The starting design was an antibody Fv whose heavy chain (HC) lay along a strand of a MoaD/ThiS family protein from Ignisphaera aggregans, reaching a neighbouring loop and helix, while its light chain (LC) stood largely clear. All structures and binding outcomes described here were computed by a prediction model, not measured.

Target, possibly one domain of the protein: MRLKIKLFSVYKEAFGLHEITVELHANEITVENLINTLATISAKFNKIVKEFPPAILVNGLPLQKSDKIYGDCEVVLFPPASGGFLVKSFSSLRGTSNSKIS

Starting design: VH: EVQLVESGAEVKKPGASVKVSCKASGYVFTVSTIHWVRQAPGQRLEWMGWIKPGSGETKYSQKFQDRVTITRDTSASTAYMELSSLRSEDTAIYYCARQRPSVKPEGSNHWSTALEYWGQGTLVTVSS VL: QSALTQPASVSGSPGQSITISCTGTSSDVGGYNSVSWFQQHPGKAPKLMLYDVSRRPSGVSSRFSGSKSGNTASLTISGLQAEDEADYYCSSETGEYVWVFGGGTKLTVL

Computed backbone of the complex, before any changes:
């Protein structure tokens, strides 16, 4: 599978690039395992994600750690909001809510 | 941290088979190709083949394709290399190595083929 | 599989720079930016020093640098240290999902 990953803020600094392409020798991966895979590639990213776990969009849809990513897609990693930020589950057709109350 | 831990040294007679294991930890086993590389005493590194652990797809060196079988057990995060019809020339250290996941800048056409992490090696001695 | 051509040995003094060559063909070194360099101390597994011609893995000293011109790749070690004394191997993909290694170079630090 081939993933186009857009990196914002501290995650951009970790790779020195706004966008990377990652090829994995698999057909699916969980969000958590993608983050863990990137952490094995970059020591800077590994340090940053322990302190600032990223929020994730896959083809514009917010995913949680246990959700699976399939096939070739676009991934966006962006910083968590202050304190109470939560990404809602996928019941909404109107996109991602950045509500502090979920 | 990424680790590859191979099985212990083996002594074999000519005509036997050997199966070396490579247990992976510290990463998602199914996302990276595992290679097998051997080194006879005082000789260069020789590539034997690879496996994609997710699909089980393999590729073998022309030199070894008739005698080598590479397999995996995804539930055990373990790759295996079996070499049959052993000869004294097969006396070597057998390494497993993890291929680095390919990461490139946007617009680059080049994919990484780096063998980043290596097992400690398994000595196989073939003697009569 | 054909080996990539490396010098059998090179030597240098502490603090000097040395270069190790790796010559292939247009079907491997010349055709792909997949050249890797490995350091191997006696009794140890190979250690990746460079990949994709010139990229360093995390934890590898900036004294190690790589380049390619035509069918020849080069590993340069600057500020040579006693710990750099080892065997060095290059590798390349052949574009048929097959890997090939160089014959190896023994580096002696005098």
């Amino acid at each position: 599978m081939r993933l186009k990953i857009k990196l914002f803020s501290v995650y951009k600094e970790a790779f020195g690039l706004h966008e990377i392409t990652v090829e994995l020798h698999a057909n699916e991966i969980t969000v958590e395992n993608l983050i863990n895979t990137l952490a094995t590639i970059s020591a800077k990213f590994n340090k940053i994600v322990k302190e600032f776990p990223p929020a994730i969009l896959v083809n514009g849809l917010p995913l949680q750690k246990s959700d699976k990513i399939y096939g070739d897609c676009e991934v966006v990693l962006f910083p968590p909001a202050s304190g109470g930020f939560l990404v809602k589950s996928f019941s909404s057709l109107r996109g991602t809510s950045n509500s502090k109350i979920s | 941290e990424v680790q590859l831990v191979e099985s212990g040294a083996e002594v074999k007679k000519p005509g036997a088979s050997v199966k070396v294991s490579c247990k992976a930890s510290g990463y998602v086993f199914t996302v990276s190709t595992i290679h097998w590389v051997r080194q006879a005493p005082g000789q260069r590194l020789e590539w034997m083949g690879w496996i994609k652990p997710g699909s089980g797809e393999t590729k073998y060196s022309q030199k070894f394709q008739d005698r080598v079988t590479i397999t995996r057990d995804t539930s055990a995060s373990t790759a295996y290399m079996e070499l049959s019809s052993l000869r004294s020339e097969d006396t070597a250290i057998y390494y497993c190595a993890r291929q680095r996941p390919s990461v490139k800048p946007e617009g680059s056409n080049h994919w990484s083929t780096a063998l980043e992490y290596w097992g400690q090696g398994t000595l196989v001695t073939v003697s009569s | 599989q054909s080996a990539l051509t490396q010098p059998a040995s090179v030597s240098g003094s502490p603090g000097q720079s040395i270069t190790i060559s790796c010559t292939g063909t247009s079907s491997d070194v010349g055709g792909y930016n997949s050249v890797s360099w490995f350091q191997q101390h006696p009794g140890k597994a190979p250690k990746l020093m460079l990949y994709d011609v010139s990229r360093r893995p995390s934890g590898v000293s900036s004294r190690f640098s790589g380049s390619k011109s035509g069918n020849t790749a080069s590993l340069t070690i600057s500020g040579l240290q006693a710990e750099d004394e080892a065997d060095y191997y290059c590798s390349s993909e052949t574009g048929e999902y097959v890997w090939v290694f160089g014959g190896g170079t023994k580096l002696t630090v005098l």

Numbering runs sequentially along each chain rather than following an antibody scheme. Binder residues are marked HC or LC, and unmarked residues belong to the target.

In CDR-H3, HC Ser102 and HC Lys104 formed backbone hydrogen bonds with Glu23 and Thr21, and HC Trp111 lay across the same strand. HC Arg100, HC Pro101 and HC Val103 gathered around Ile41 in the helix, while CDR-H1 met the loop at His25. Each variant was built on, and compared with, the best design so far, called the reference.

The first variant carried HC V28E, replacing a CDR-H1 valine that rested against Asn33 in the target's helix. It underperformed in silico and was dropped. The model could not place this variant with confidence, so no new contacts could be read. A long, charged side chain may have been awkward to accommodate so close to the helix.

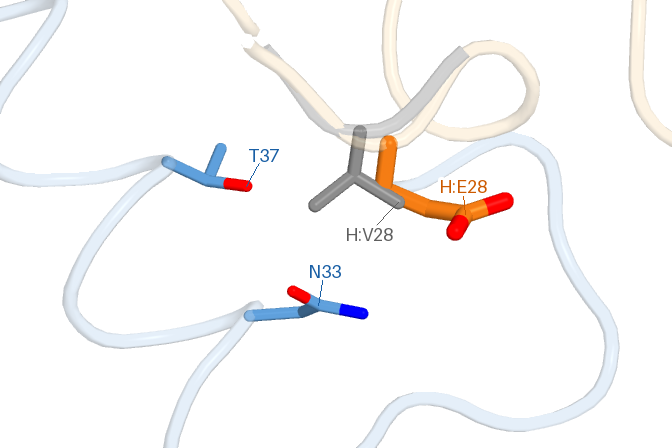
HC V28E beside target Asn33 and Thr37, with the old side chain in gray, the new one in orange and target residues in blue. Only one of the repeated predictions is pictured each time, with dashes for its possible hydrogen bonds; some don't hold up in repeat predictions, and the text doesn't count them.

HC P105E replaced a CDR-H3 proline that touched Leu17. The modelled interface improved greatly, and this variant became the reference. HC Glu105 still lay against Leu17. Elsewhere, HC Arg98 gained a hydrogen bond to Thr40, and HC Thr33 lost its backbone hydrogen bond to His25. Glutamate may have relaxed the backbone constraint of proline while its methylene groups preserved the nonpolar contact, although the contacts alone hardly explained so large a gain.

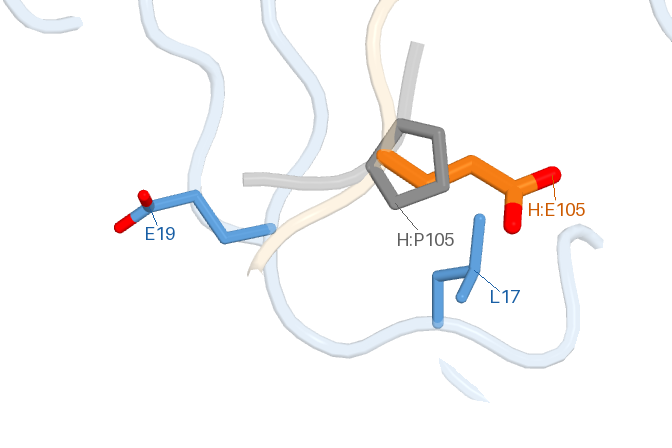
HC P105E with target Leu17 and Glu19.

HC V28A shortened the valine next to Asn33. The variant performed about as well in silico, and the reference was kept. Alanine still reached Asn33, suggesting that a small nonpolar group was enough here, and that the trouble with glutamate came from what it added.

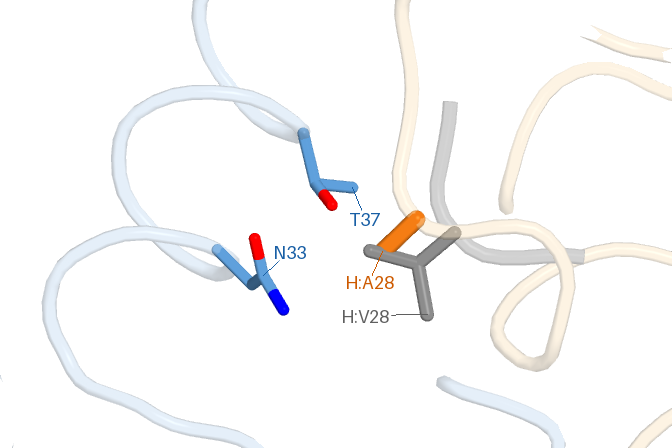
HC V28A with target Asn33 and Thr37.

HC E105N put a shorter, neutral amide in place of the glutamate lying against Leu17. By the model, this variant was far less likely to bind, and glutamate stayed. No reliable binding arrangement emerged. Asparagine offers less aliphatic surface than either glutamate or proline, which may have weakened the contact with Leu17, though the lost charge could also have mattered. Simply removing proline was evidently not enough.

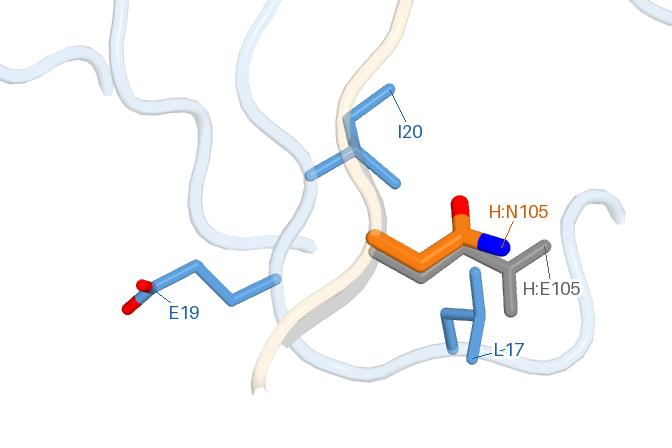
HC E105N with target Leu17, Glu19 and Ile20.

HC V31E changed a CDR-H1 valine that contacted Leu24 and shared a backbone hydrogen bond with His25. The modelled interface deteriorated, so valine was retained. The glutamate kept the backbone bond but left Leu24 for Thr37, which it touched and hydrogen-bonded, while HC Arg98 lost its bond to Thr40. The new hydrogen bond probably did not repay the cost of bringing a carboxylate into partly nonpolar surroundings.

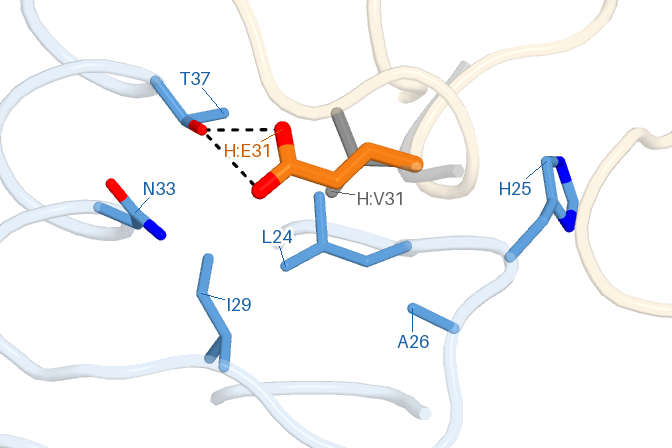
HC V31E with target Leu24, His25, Thr37 and their neighbours.

HC W111F reduced the aromatic side chain spread over Arg2, Thr21 and Glu23. This variant underperformed by a wide margin in silico and was set aside. Phenylalanine touched the same residues, but HC Val103 lost contact with Ile41. The broader indole may have both covered the strand better and braced CDR-H3. An unchanged set of partners did not mean an equally good fit.

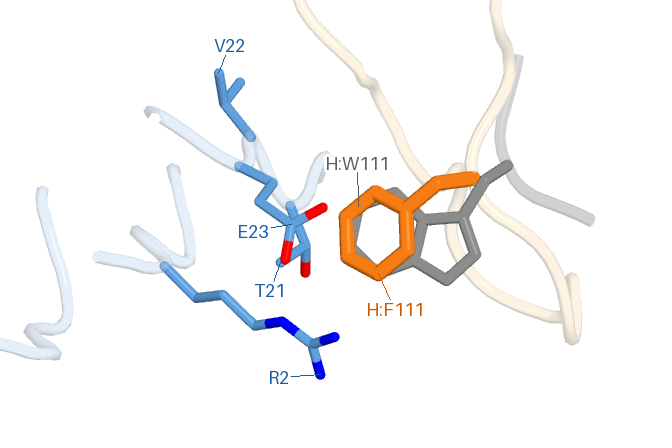
HC W111F with target Arg2, Thr21, Val22 and Glu23.

The next variant combined HC T30M, HC V31Y and LC S58V. HC Thr30 had only grazed His25 and Ala26, HC Val31 had met Leu24 and the backbone of His25, and LC Ser58 had brushed Ala43. The modelled interface deteriorated sharply, and none of the substitutions was kept. The methionine only skimmed His25, and LC Val58 settled against Ala43. The tyrosine contacted Leu24, Ala26 and Ile29 and hydrogen-bonded to the backbone of Glu28, but the backbone bond to His25 was gone. Its bulk may have displaced CDR-H1, although no single substitution could be blamed.

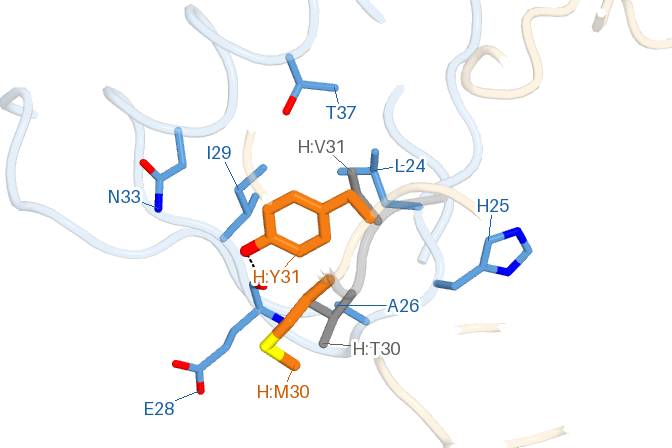
HC V31Y and HC T30M with the target around Leu24, His25, Ala26, Glu28 and Ile29.

HC G54F added an aromatic ring to CDR-H2, where glycine had made only glancing contact with His25. The variant was more likely to bind, by the model, and became the reference. Phenylalanine lay against His25, Ala26 and Asn27. It probably helped by covering a stretch of loop that glycine, lacking a side chain, had left exposed.

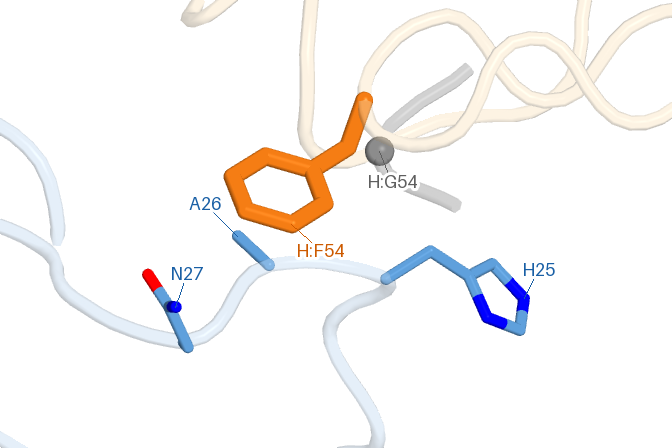
HC G54F with target His25, Ala26 and Asn27.

LC N33G removed a CDR-L1 side chain that had no consistent contact with the target. It outperformed the reference in silico and was carried forward. The glycine made no lasting contact either, but HC Lys104 now rested against Thr21, and HC Phe54 lost its contact with His25. Any benefit was presumably indirect, perhaps through the seating of CDR-H3, and the contacts did not settle the cause.

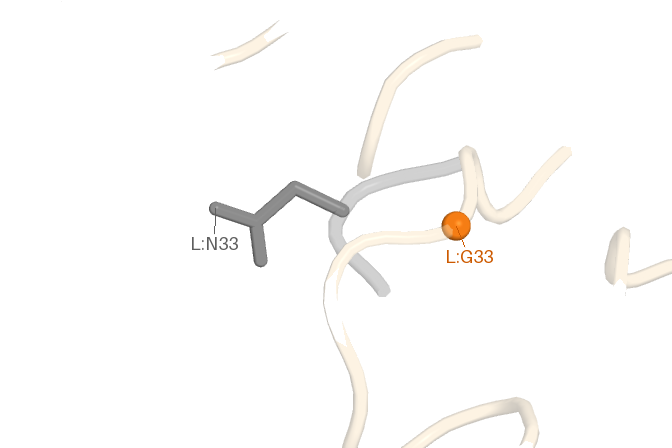
LC N33G, with the old binder laid onto the new pose and no target residue close enough to be drawn.

HC S102P altered the serine whose backbone paired with Glu23. By the model, the variant was less likely to bind, and serine remained. Proline kept a backbone hydrogen bond with Glu23 and added side-chain contact with it. HC Val31 regained its backbone bond with His25, which had lapsed in the reference, HC Phe54 touched His25 again, and HC Pro101 reached Leu24. These gains did not account for the result. Proline has no amide hydrogen and restricts the backbone, so it may have suited strand pairing poorly.

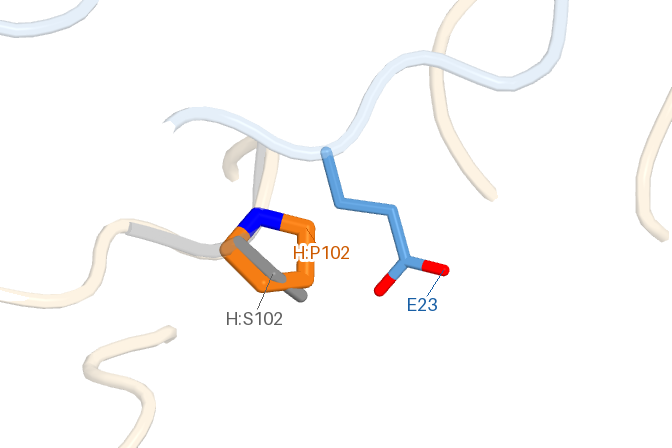
HC S102P with target Glu23.

HC S32I, HC T33S and HC R98H were then made together. HC Ser32 had no stable target contact, HC Thr33 by now only brushed His25, and HC Arg98 touched and hydrogen-bonded to Thr40. The modelled interface improved, and all three entered the reference. HC Ile32 lay against His25, and HC Ser33 made both backbone and side-chain hydrogen bonds to it. HC Val31 recovered its backbone bond with His25 and reached Ile29, whereas HC His98 and HC Val2 were out of steady contact with Thr40. A closer hold on His25 seemed to outweigh the loss at Thr40, but the credit could not be divided among the substitutions.

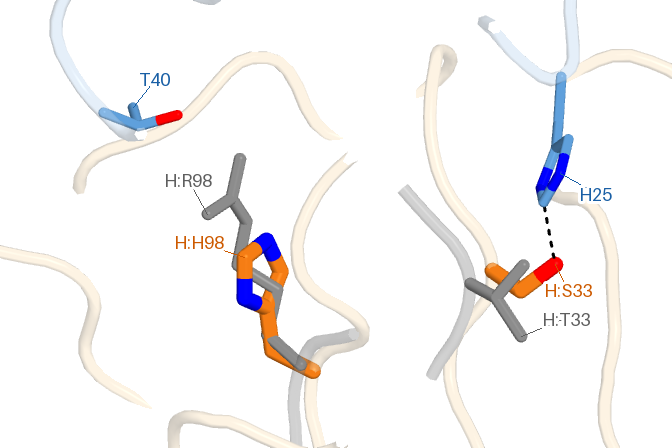
HC T33S and HC R98H with target His25 and Thr40.

HC S33N replaced the serine that was hydrogen-bonded to His25. Performance in silico was essentially unchanged, and serine was kept. Asparagine touched His25 without those bonds, while HC Pro101 gained contact with Thr37. Either the new contacts compensated, or these particular hydrogen bonds contributed less than their appearance suggested.

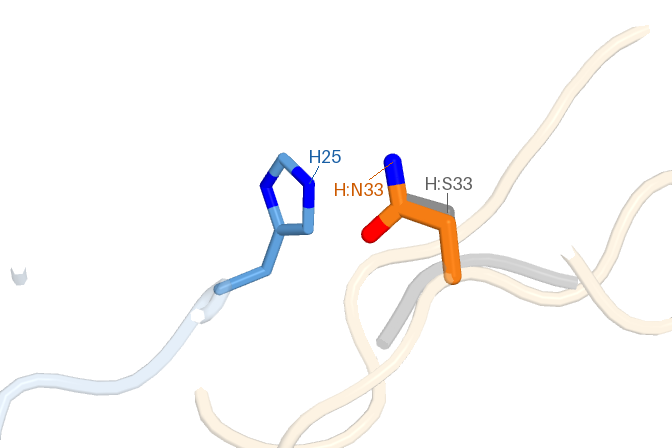
HC S33N with target His25.

HC R100P removed an arginine that lay against Ile41 and hydrogen-bonded to its backbone. The variant underperformed in silico and was not adopted. Proline made no sustained target contact. HC Pro101 shifted from Ile41 to Leu24, HC Val103 lost Ile20, and HC Ser33 lost its backbone bond to His25. Arginine's long stem and hydrogen-bonding tip had probably anchored CDR-H3 to the helix, and a rigid proline may also have reshaped the loop.

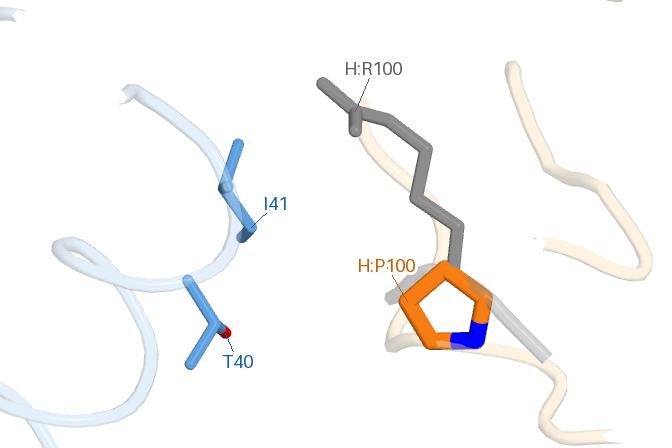
HC R100P with target Thr40 and Ile41.

HC V31A trimmed the valine, which now contacted Leu24, Ala26 and Ile29 as well as the backbone of His25. By the model, binding was about equally likely, and the reference stood. Alanine gave up the side-chain contacts but kept the backbone bond. Together with the glutamate result, this suggested that the position needed an unobtrusive side chain more than extensive nonpolar contact.

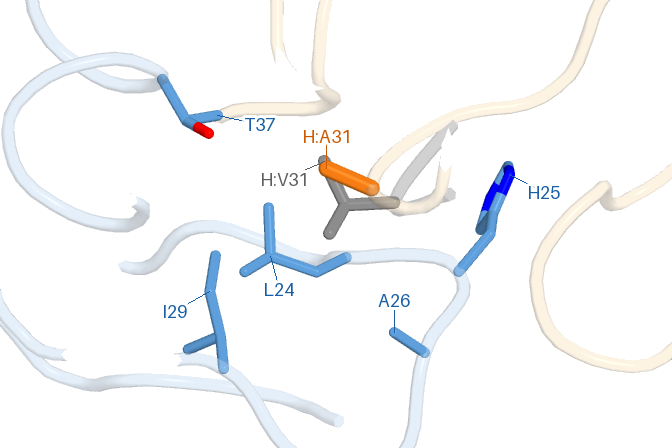
HC V31A with target Leu24, His25, Ala26, Ile29 and Thr37.

HC T30D placed a negative charge where threonine skimmed His25 and Ala26. The modelled interface held steady, and threonine was retained. Aspartate stayed just as marginal to those residues, probably leaving its charge exposed to solvent at little cost.

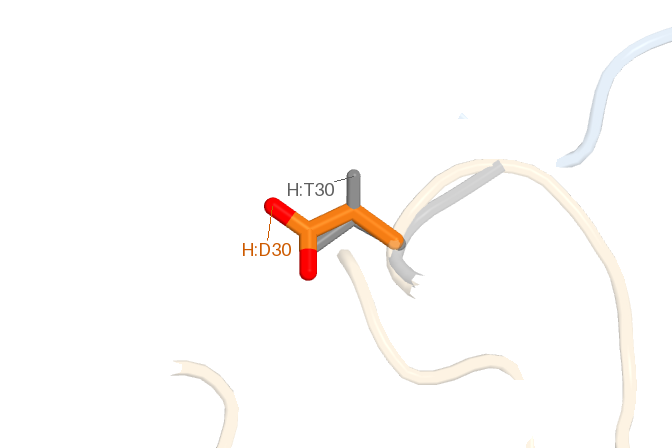
HC T30D, with no target residue close enough to be drawn.

HC Y27H exchanged a tyrosine that only lightly touched Thr40. The variant matched the reference in silico and did not replace it. Histidine made the same faint contact, consistent with a peripheral position where either ring would serve.

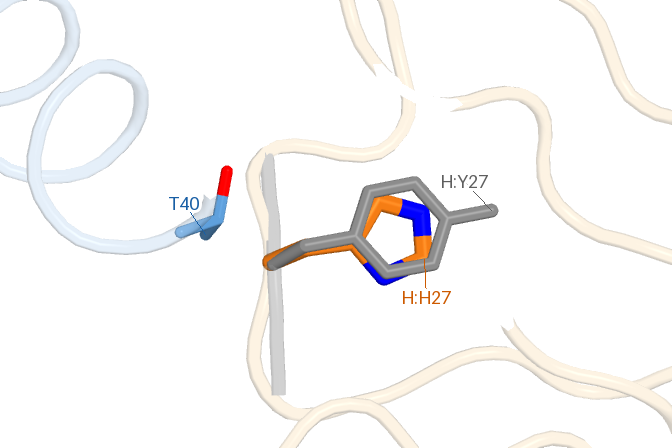
HC Y27H with target Thr40.

The best design overall carried HC S32I, T33S, G54F, R98H and P105E, together with LC N33G. By the model, it was far more likely to bind than the starting design, and its interface was predicted with confidence.

Final design: VH: EVQLVESGAEVKKPGASVKVSCKASGYVFTVISIHWVRQAPGQRLEWMGWIKPFSGETKYSQKFQDRVTITRDTSASTAYMELSSLRSEDTAIYYCAHQRPSVKEEGSNHWSTALEYWGQGTLVTVSS VL: QSALTQPASVSGSPGQSITISCTGTSSDVGGYGSVSWFQQHPGKAPKLMLYDVSRRPSGVSSRFSGSKSGNTASLTISGLQAEDEADYYCSSETGEYVWVFGGGTKLTVL

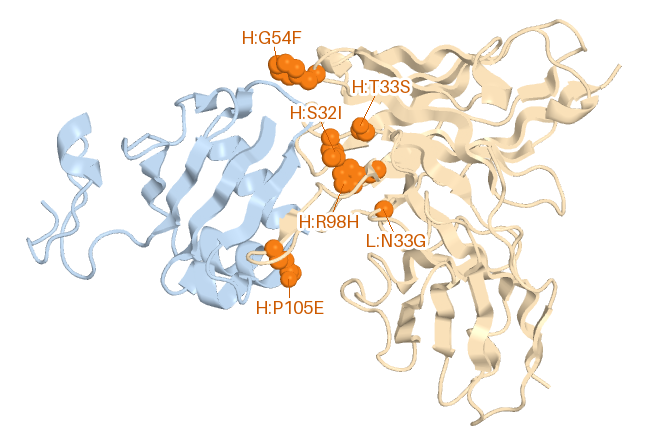
The whole final complex, with the target in pale blue, the binder in pale orange and side chains that differ from the start as orange spheres.

Against this target, the predictions favored a CDR-H3 paired backbone to backbone with the exposed strand, through HC Ser102, HC Lys104 and HC Glu106 to Glu23, Thr21 and Glu19. They favored supporting that pairing with a broad tryptophan at HC 111 over Arg2, Thr21 and Glu23, glutamate at HC 105 against Leu17, and arginine at HC 100 against Ile41, alongside the nonpolar HC Pro101 and HC Val103.

At the His25 loop, the predictions favored an aromatic ring at HC 54 and a small nonpolar residue at HC 31 that preserved the backbone bond. Isoleucine at HC 32 with serine at HC 33 was favored as part of a combination with histidine at HC 98, and asparagine also served at HC 33. Valine or alanine suited HC 28, glycine was preferred at LC 33, and HC 27 and HC 30 tolerated the substitutions tried. The predictions argued against glutamate at HC 28 or HC 31, proline at HC 100 or HC 102, asparagine at HC 105, and a smaller ring at HC 111.